# Reshaping a minibinder for an LRAT domain-containing protein

The target is an LRAT domain-containing protein from Lymnaeoidea.

Target sequence: MAASPVKKSDSTSSARIKARNNYVMRFLKPGDLVRFDRHLYDHWAVYIGDSKVVHITKEKPMDKSCGKICVDDLMSVAGKSKVYIANERDFRYTPRSPEKIVQKAKMCVGSVSYNLLSRNCEHFANYCRYGQRVSEQILFLGSPAKELRDRSLHSDSLFDE

Starting binder: EDDFRRWYRRMQERIDRLIDEYLDRRAGGGDDDDDDDLEELEALVEALYAAIPRFPRYMNRLRR

Here is the predicted structure of the unmutated complex.
């Protein structure tokens, strides 16, 4: 009703949000979509179990138009953002089986997403869960086959910031 | 369709407030004097999460 209180102390609010996000994670199943509330926009990911998500993230910190699909720790991606279970399109689309959702997300790891606009992360996550119709326009403009590269070292050694 | 996504997000926000209340009672302000209330609150959260994936599609058709 009234405007929300201003943030008081990031450390105190972060601890509460972290506790809340840990509680929410108890209800996540592999294949669920996850939404991170960044206030000005939403970030989306696919939960793949073991506190990990697959999502589009920036390959370079300053490059807004190019992203890479990575596996990251859910709580690290959340940071100070609230986490929500976001299977919002279940009302219209039948989700793939959880195993297929996770498999699709994992198969895309390492791909570079370009020629996509804002909401690339949302479209990617929804493609993984629901398949072709929801996501045709975002994924097949940049075929995953032409972006297939082995970057296993990159996820192991460099990008846990 | 947009109505269902808004409804879905409102339900998530409602669950979030219940979780917040649960954590407040458990961690800081909770004097442990109403353990039954805490159990009921946790059970409600669990029930709502279990129901959400099944109901949005049904609710969309019923609301139209």
């Amino acid at each position: 009703m009234a405007a929300s209180p201003v943030k008081k102390s990031d450390s105190t609010s972060s601890a509460r949000i972290k506790a809340r996000n840990n509680y929410v994670m108890r209800f996540l199943k592999p294949g669920d979509l996850v939404r991170f509330d960044r206030h000005l926009y939403d970030h989306w990911a696919v939960y793949i179990g073991d506190s990990k998500v697959v999502h589009i993230t920036k390959e370079k910190p300053m490059d807004k138009s190019c992203g890479k699909i990575c596996v990251d720790d859910l709580m690290s991606v959340a940071g100070k953002s609230k986490v929500y279970i976001a299977n919002e399109r279940d009302f219209r689309y039948t989700p793939r089986s959880p195993e297929k959702i996770v498999q699709k997300a994992k198969m895309c790891v390492g791909s570079v997403s370009y020629n996509l606009l804002s909401r690339n992360c949302e479209h990617f996550a929804n493609y993984c869960r629901y398949g072709q119709r929801v996501s045709e326009q975002i994924l097949f403009l940049g075929s995953p086959a032409k972006e297939l590269r082995d970057r296993s070292l990159h996820s192991d050694s460099l990008f846990d910031e | 369709e947009d109505d269902f996504r808004r409804w879905y997000r409102r339900m998530q926000e409602r669950i979030d407030r219940l979780i917040d209340e649960y954590l407040d009672r458990r961690a800081g302000g909770g004097d442990d004097d109403d353990d039954d209330d805490l159990e009921e609150l946790e059970a409600l959260v669990e029930a709502l999460y279990a129901a959400i994936p099944r109901f949005p599609r049904y609710m969309n058709r019923l609301r139209r």

All structures and binding outcomes here are computed, and none has been measured.

## D16K/Y22E

For binding, should we keep or toss D16K/Y22E?

Prediction: Toss; modelled binding worsens sharply. In the starting binder, our baseline, D16 forms salt bridges with target R20 and K82, and Y22 rests against target Y23. The variant cannot be placed reliably. Lysine plausibly repels those positive neighbours, while glutamate gives up an aromatic contact.

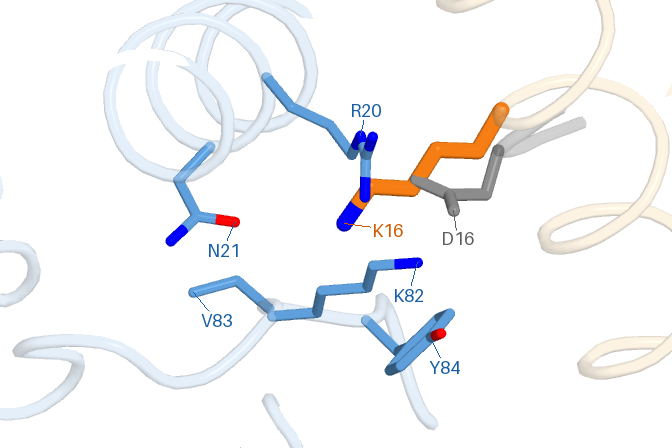
D16K overlaid on the baseline pose near target R20 and K82, with the old side chain gray, the new one orange and target residues blue. In every panel, a dashed line is a polar contact in that particular model; only those that persist from model to model count as bonds in the text.

## Y8F/Y49F

Is the Y8F/Y49F variant predicted to bind more strongly?

Prediction: No, it appears weaker. Each replacement removes a hydroxyl. Both rings still touch the target, but position 8 loses its hydrogen bond to the backbone of target N87, and binder R5 loses its salt bridge to target E122. These losses may explain the decline, though Y49F could also contribute.

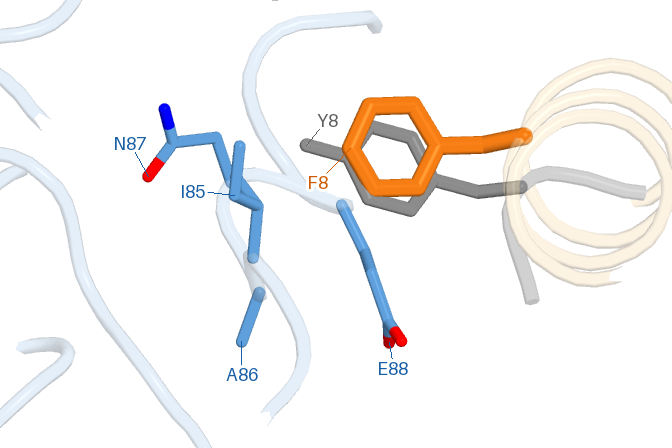
Y8F beside target I85, A86, N87 and E88.

## D24E/N60I

How would you rate D24E/N60I as a change to binding?

Prediction: Harmful, most likely. Binder D24 pairs with target R16, and binder N60 lies against target F91. Glutamate keeps the charge but lengthens the reach, while isoleucine is branched and nonpolar. With no dependable model of the new complex, we cannot tell which fits poorly.

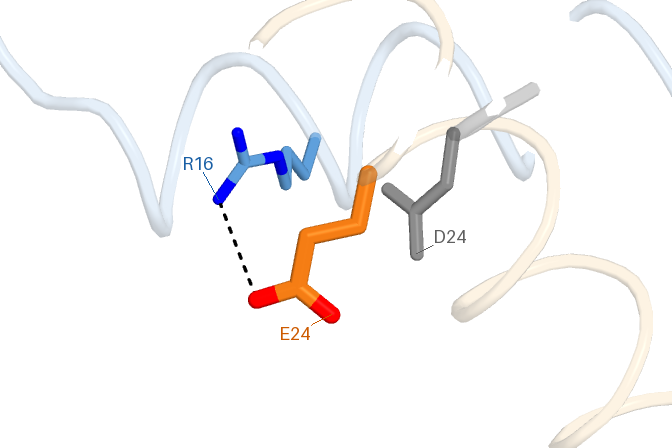
D24E beside target R16.

## D20E/E46Q

Can you tell whether D20E/E46Q damages the interface?

Prediction: Binding likely holds, and the baseline stays. The longer acid at position 20 switches its salt bridge from target R16 to K82. Binder Q46 meets target F27 as glutamate does, suggesting that this contact needs no negative charge.

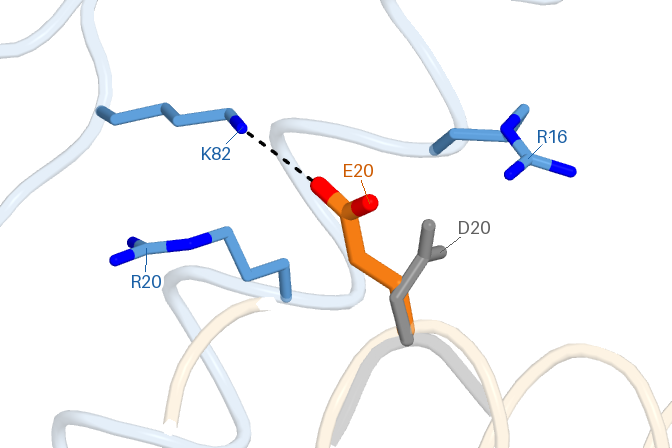
D20E with target R16, R20 and K82.

## E1Q/D16Y

Does the E1Q/D16Y variant hold the target more tightly?

Prediction: Seemingly not; its modelled grip stays similar. Binder Q1 only grazes target R92, its former salt-bridge partner. Binder Y16 also gives up salt bridges, but spreads across target R20, V24 and K82 through Y84, hydrogen bonding to the V83 backbone. These contacts may offset the lost charge pairs.

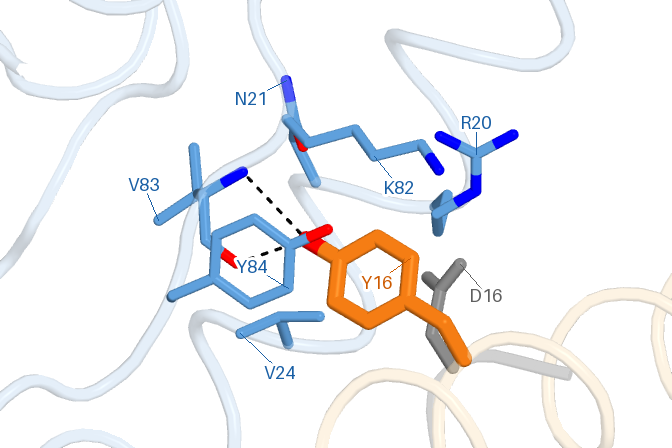
D16Y among target R20, V24, K82, V83 and Y84.

## E42M/V45A

Can the E42M/V45A variant out-bind the baseline?

Prediction: No, it is expected to fall short, and its placement is uncertain. Methionine cannot reproduce binder E42's salt bridge with target R26. Alanine offers less nonpolar surface than binder V45 presents to target Y23 and F27, possibly leaving a gap beside those rings.

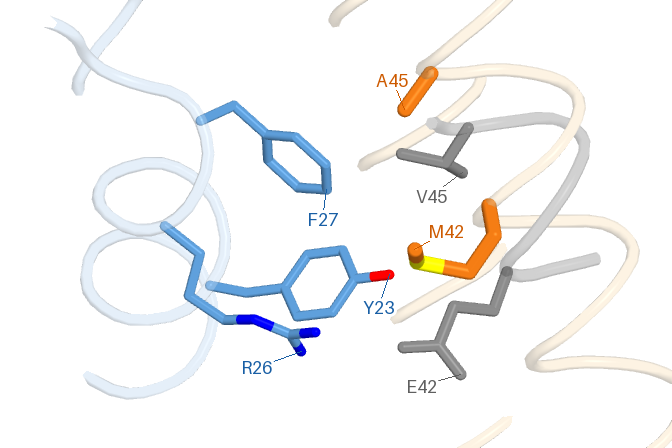
E42M/V45A overlaid on the baseline pose near target Y23, R26 and F27.

## F4M/N60E

F4M/N60E: keep or toss?

Prediction: Either; computed binding is about the same, so the baseline stays. Methionine at position 4 preserves the contact with target F91, suggesting that a flexible hydrophobic chain can stand in for a ring. Position 60 loses its own contact with that residue, with no evident net cost.

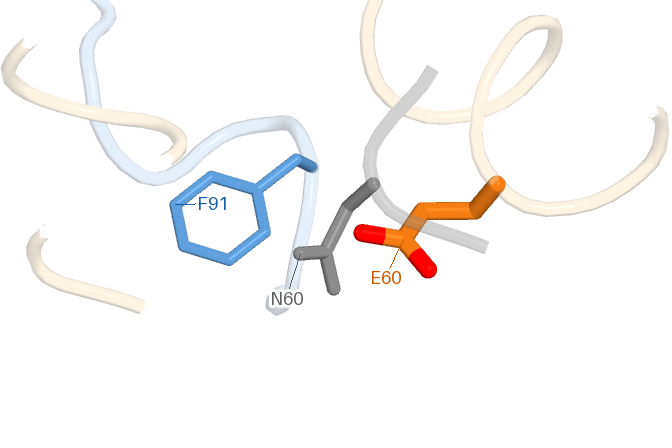
N60E near target F91.

## Q12T/Y22N

Is the Q12T/Y22N variant predicted to bind more strongly?

Prediction: No, it appears to bind more weakly. Binder Q12 lies against target Y84 and hydrogen bonds to the I85 backbone, while binder Y22 meets target Y23. Both replacements are shorter and may fail to reach, although the variant's geometry is too uncertain to confirm this.

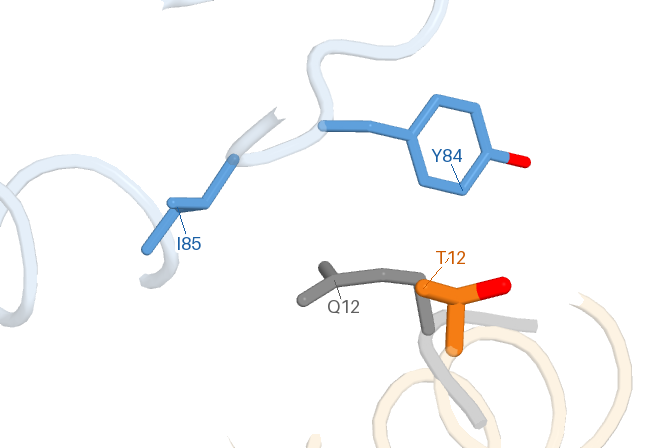
Q12T beside target Y84 and I85.

## F4W/R5L

How does F4W/R5L rate for binding?

Prediction: Neutral, most likely. Binder W4 covers target E88 as well as F91. Leucine at position 5 still touches target E88 but forfeits salt bridges with it and E122. The binder shifts and rearranges other polar contacts, so gains and losses may cancel.

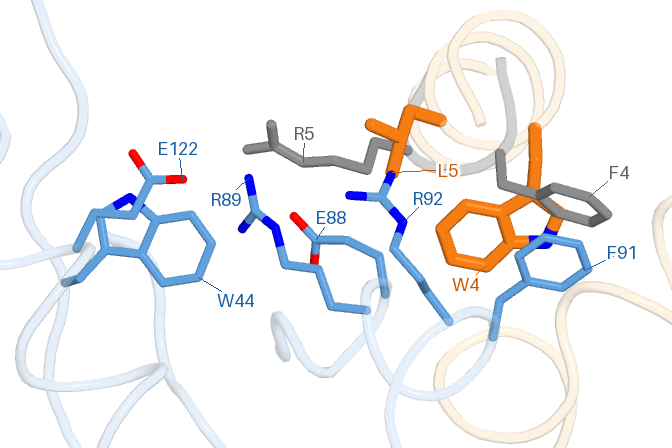
F4W/R5L with target E88, R89, F91 and E122.

## R9Q/Y49F

Would you say R9Q/Y49F damages the interface?

Prediction: Yes, binding likely suffers, and no clear bound arrangement emerges. Glutamine removes the charge that pairs binder R9 with target D42 and E88, perhaps outweighing any relief from repulsion by target R35. Position 49 also loses its hydroxyl, so the cause remains ambiguous.

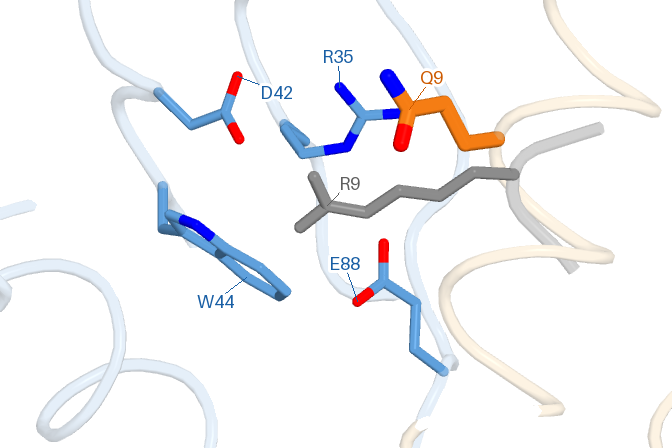
R9Q overlaid on the baseline pose near target R35, D42 and E88.

## I19D/P56I

Does the I19D/P56I variant hold on more tightly?

Prediction: Seemingly not; its computed grip loosens greatly, leaving its position unresolved. Binder I19 nestles against target R20 and Y23, where an aspartate would probably pay dearly for shedding water. Isoleucine at binder position 56 might also crowd target F91.

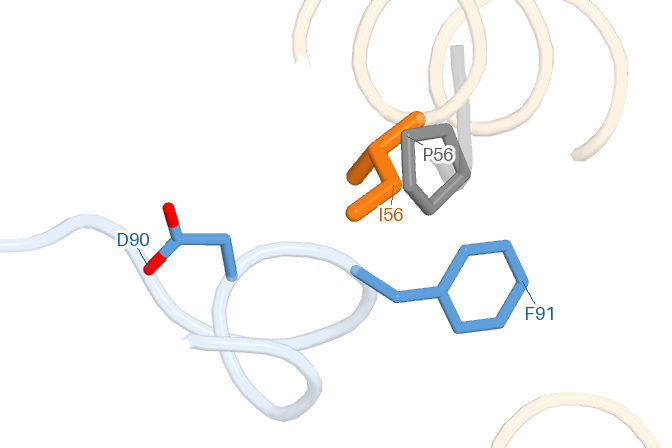
P56I beside target D90 and F91.

## F4Y/E42H

Can the F4Y/E42H variant out-bind the baseline?

Prediction: Yes, in the model it can, and it becomes the baseline. Binder Y4 keeps the contact with target F91. Binder H42 trades the salt bridge with target R26 for packing against target Y23 and F27, plus a hydrogen bond to Y23. A small polar ring may suit this aromatic patch, though neither replacement is tested alone.

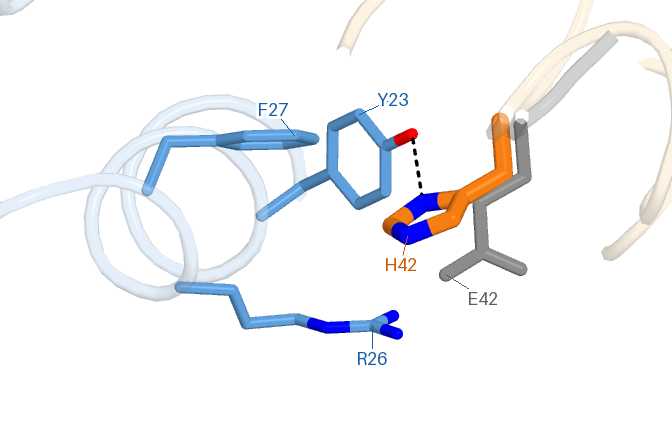
E42H near target Y23, R26 and F27, with the earlier binder overlaid on the variant's pose.

## H42F/Y49F

For binding, do we keep or toss H42F/Y49F?

Prediction: Toss; expected binding falls steeply, and the model finds no trustworthy placement. Phenylalanine cannot make binder H42's hydrogen bond to target Y23. Y49F has now appeared in three variants predicted to be weaker, but never alone, and its contacts with target F27 and I85 do not explain why a hydroxyl would matter.

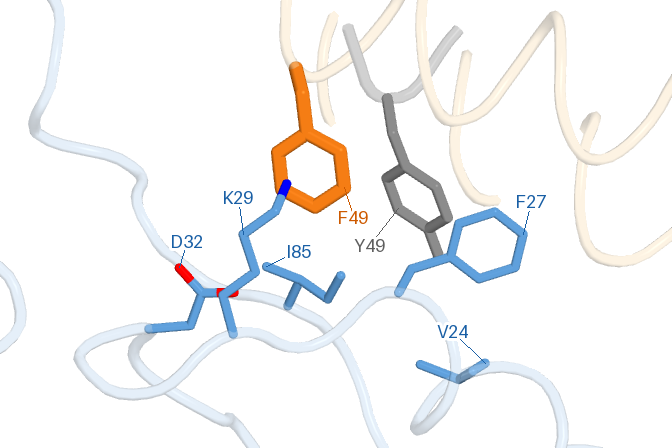
Y49F overlaid on the baseline pose near target F27, K29, D32 and I85.

## P56A/N60R

Is the P56A/N60R variant predicted to bind more strongly?

Prediction: Yes, it appears stronger, and both replacements carry forward. In the baseline, neither position touches the target consistently. Now binder A56 tucks against target D90 and F91, while binder R60 runs along target D90 through T94, hydrogen bonding to the D90 backbone and to T94. Arginine's long stem and polar tip seem suited to this stretch, and alanine may permit a closer approach.

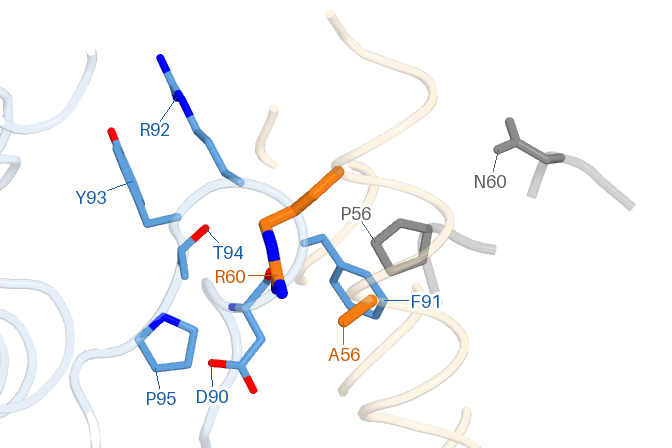
P56A/N60R along target D90 through P95, with the earlier binder overlaid on the variant's pose.

## R5Y/L44Q

How would you rate R5Y/L44Q for binding?

Prediction: Beneficial, most likely, so both join the baseline. Binder Y5 rests on target E88, giving up salt bridges with it and E122 but removing a positive charge near target R89. Binder Y4 and Y8 gain hydrogen bonds to target E88, while Y8 leaves target A86 and N87. Binder position 44 stays off the interface. Since F4W/R5L removes the same charge without a predicted gain, the ring's fit may matter.

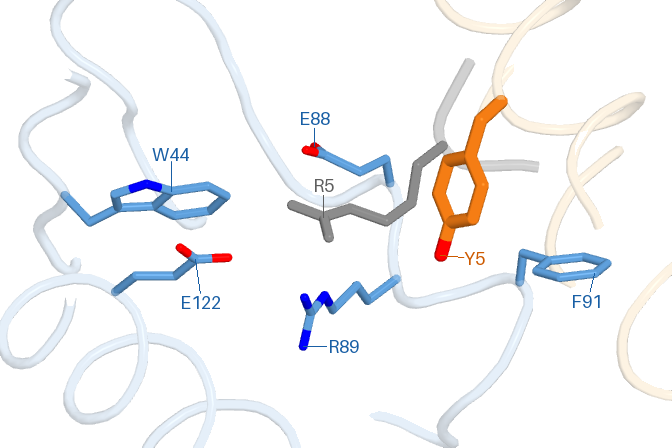
R5Y among target E88, R89, F91 and E122.

## Y8R/D32P

Can you tell whether Y8R/D32P damages the interface?

Prediction: It likely benefits binding, and this variant becomes the baseline. Binder R8 preserves tyrosine's hydrogen bond to the backbone of target I85 and forms a salt bridge with target E88. A long, positive hydrogen-bond donor plausibly serves both partners. Binder position 32 has no lasting target contact either way, though proline could act through the fold.

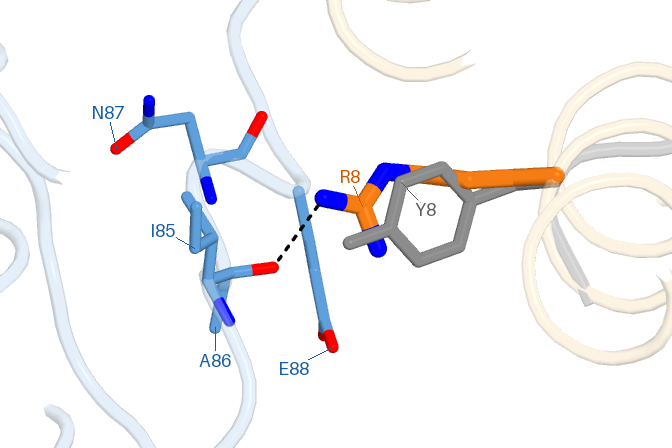
Y8R beside target I85, A86, N87 and E88.

## R10A/E46R

Does the R10A/E46R variant hold the target more tightly?

Prediction: Seemingly not; its computed grip is comparable, and the baseline stays. Binder position 10 remains off the interface, and R46 still leans on target F27 despite the reversed charge, probably through its nonpolar stem. Binder R8 loses its salt bridge to target E88 without an evident net penalty.

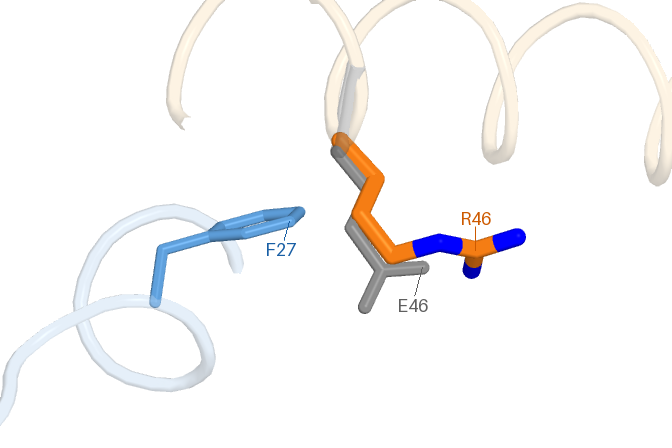
E46R beside target F27.

## The resulting design

The best design carries F4Y/R5Y/Y8R/D32P/E42H/L44Q/P56A/N60R. Its interface is modelled with confidence, and its predicted binding is far better than the starting binder's.

Final sequence: EDDYYRWRRRMQERIDRLIDEYLDRRAGGGDPDDDDDLEELHAQVEALYAAIPRFARYMRRLRR

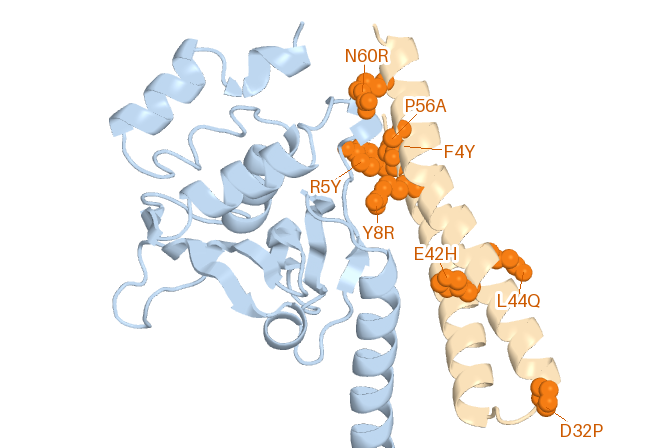
The whole final complex, with the target pale blue, the binder pale orange and side chains that differ from the start as orange spheres.

## What does this target want from a binder?

Around target I85, E88 and F91, the predictions favor aromatic side chains at binder positions 4 and 5 and a long, positive hydrogen-bond donor at 8. Along target D90 through T94, they favor a small residue at binder position 56 together with arginine at 60.

Against target Y23 and F27, they favor nonpolar binder residues I19 and V45, tyrosines at 22 and 49, and histidine's polar ring at 42. Acids at binder positions 16, 20 and 24 complement target R16 and R20, although 16 also accepts tyrosine. Binder position 46 tolerates either charge.

The predictions argue against lysine at binder position 16, acids at 19 or 22, shorter side chains at 12, 22 or 45, glutamine at 9, and phenylalanine at 8, 42 or 49. Because the replacements come in pairs, each single-position preference remains an inference.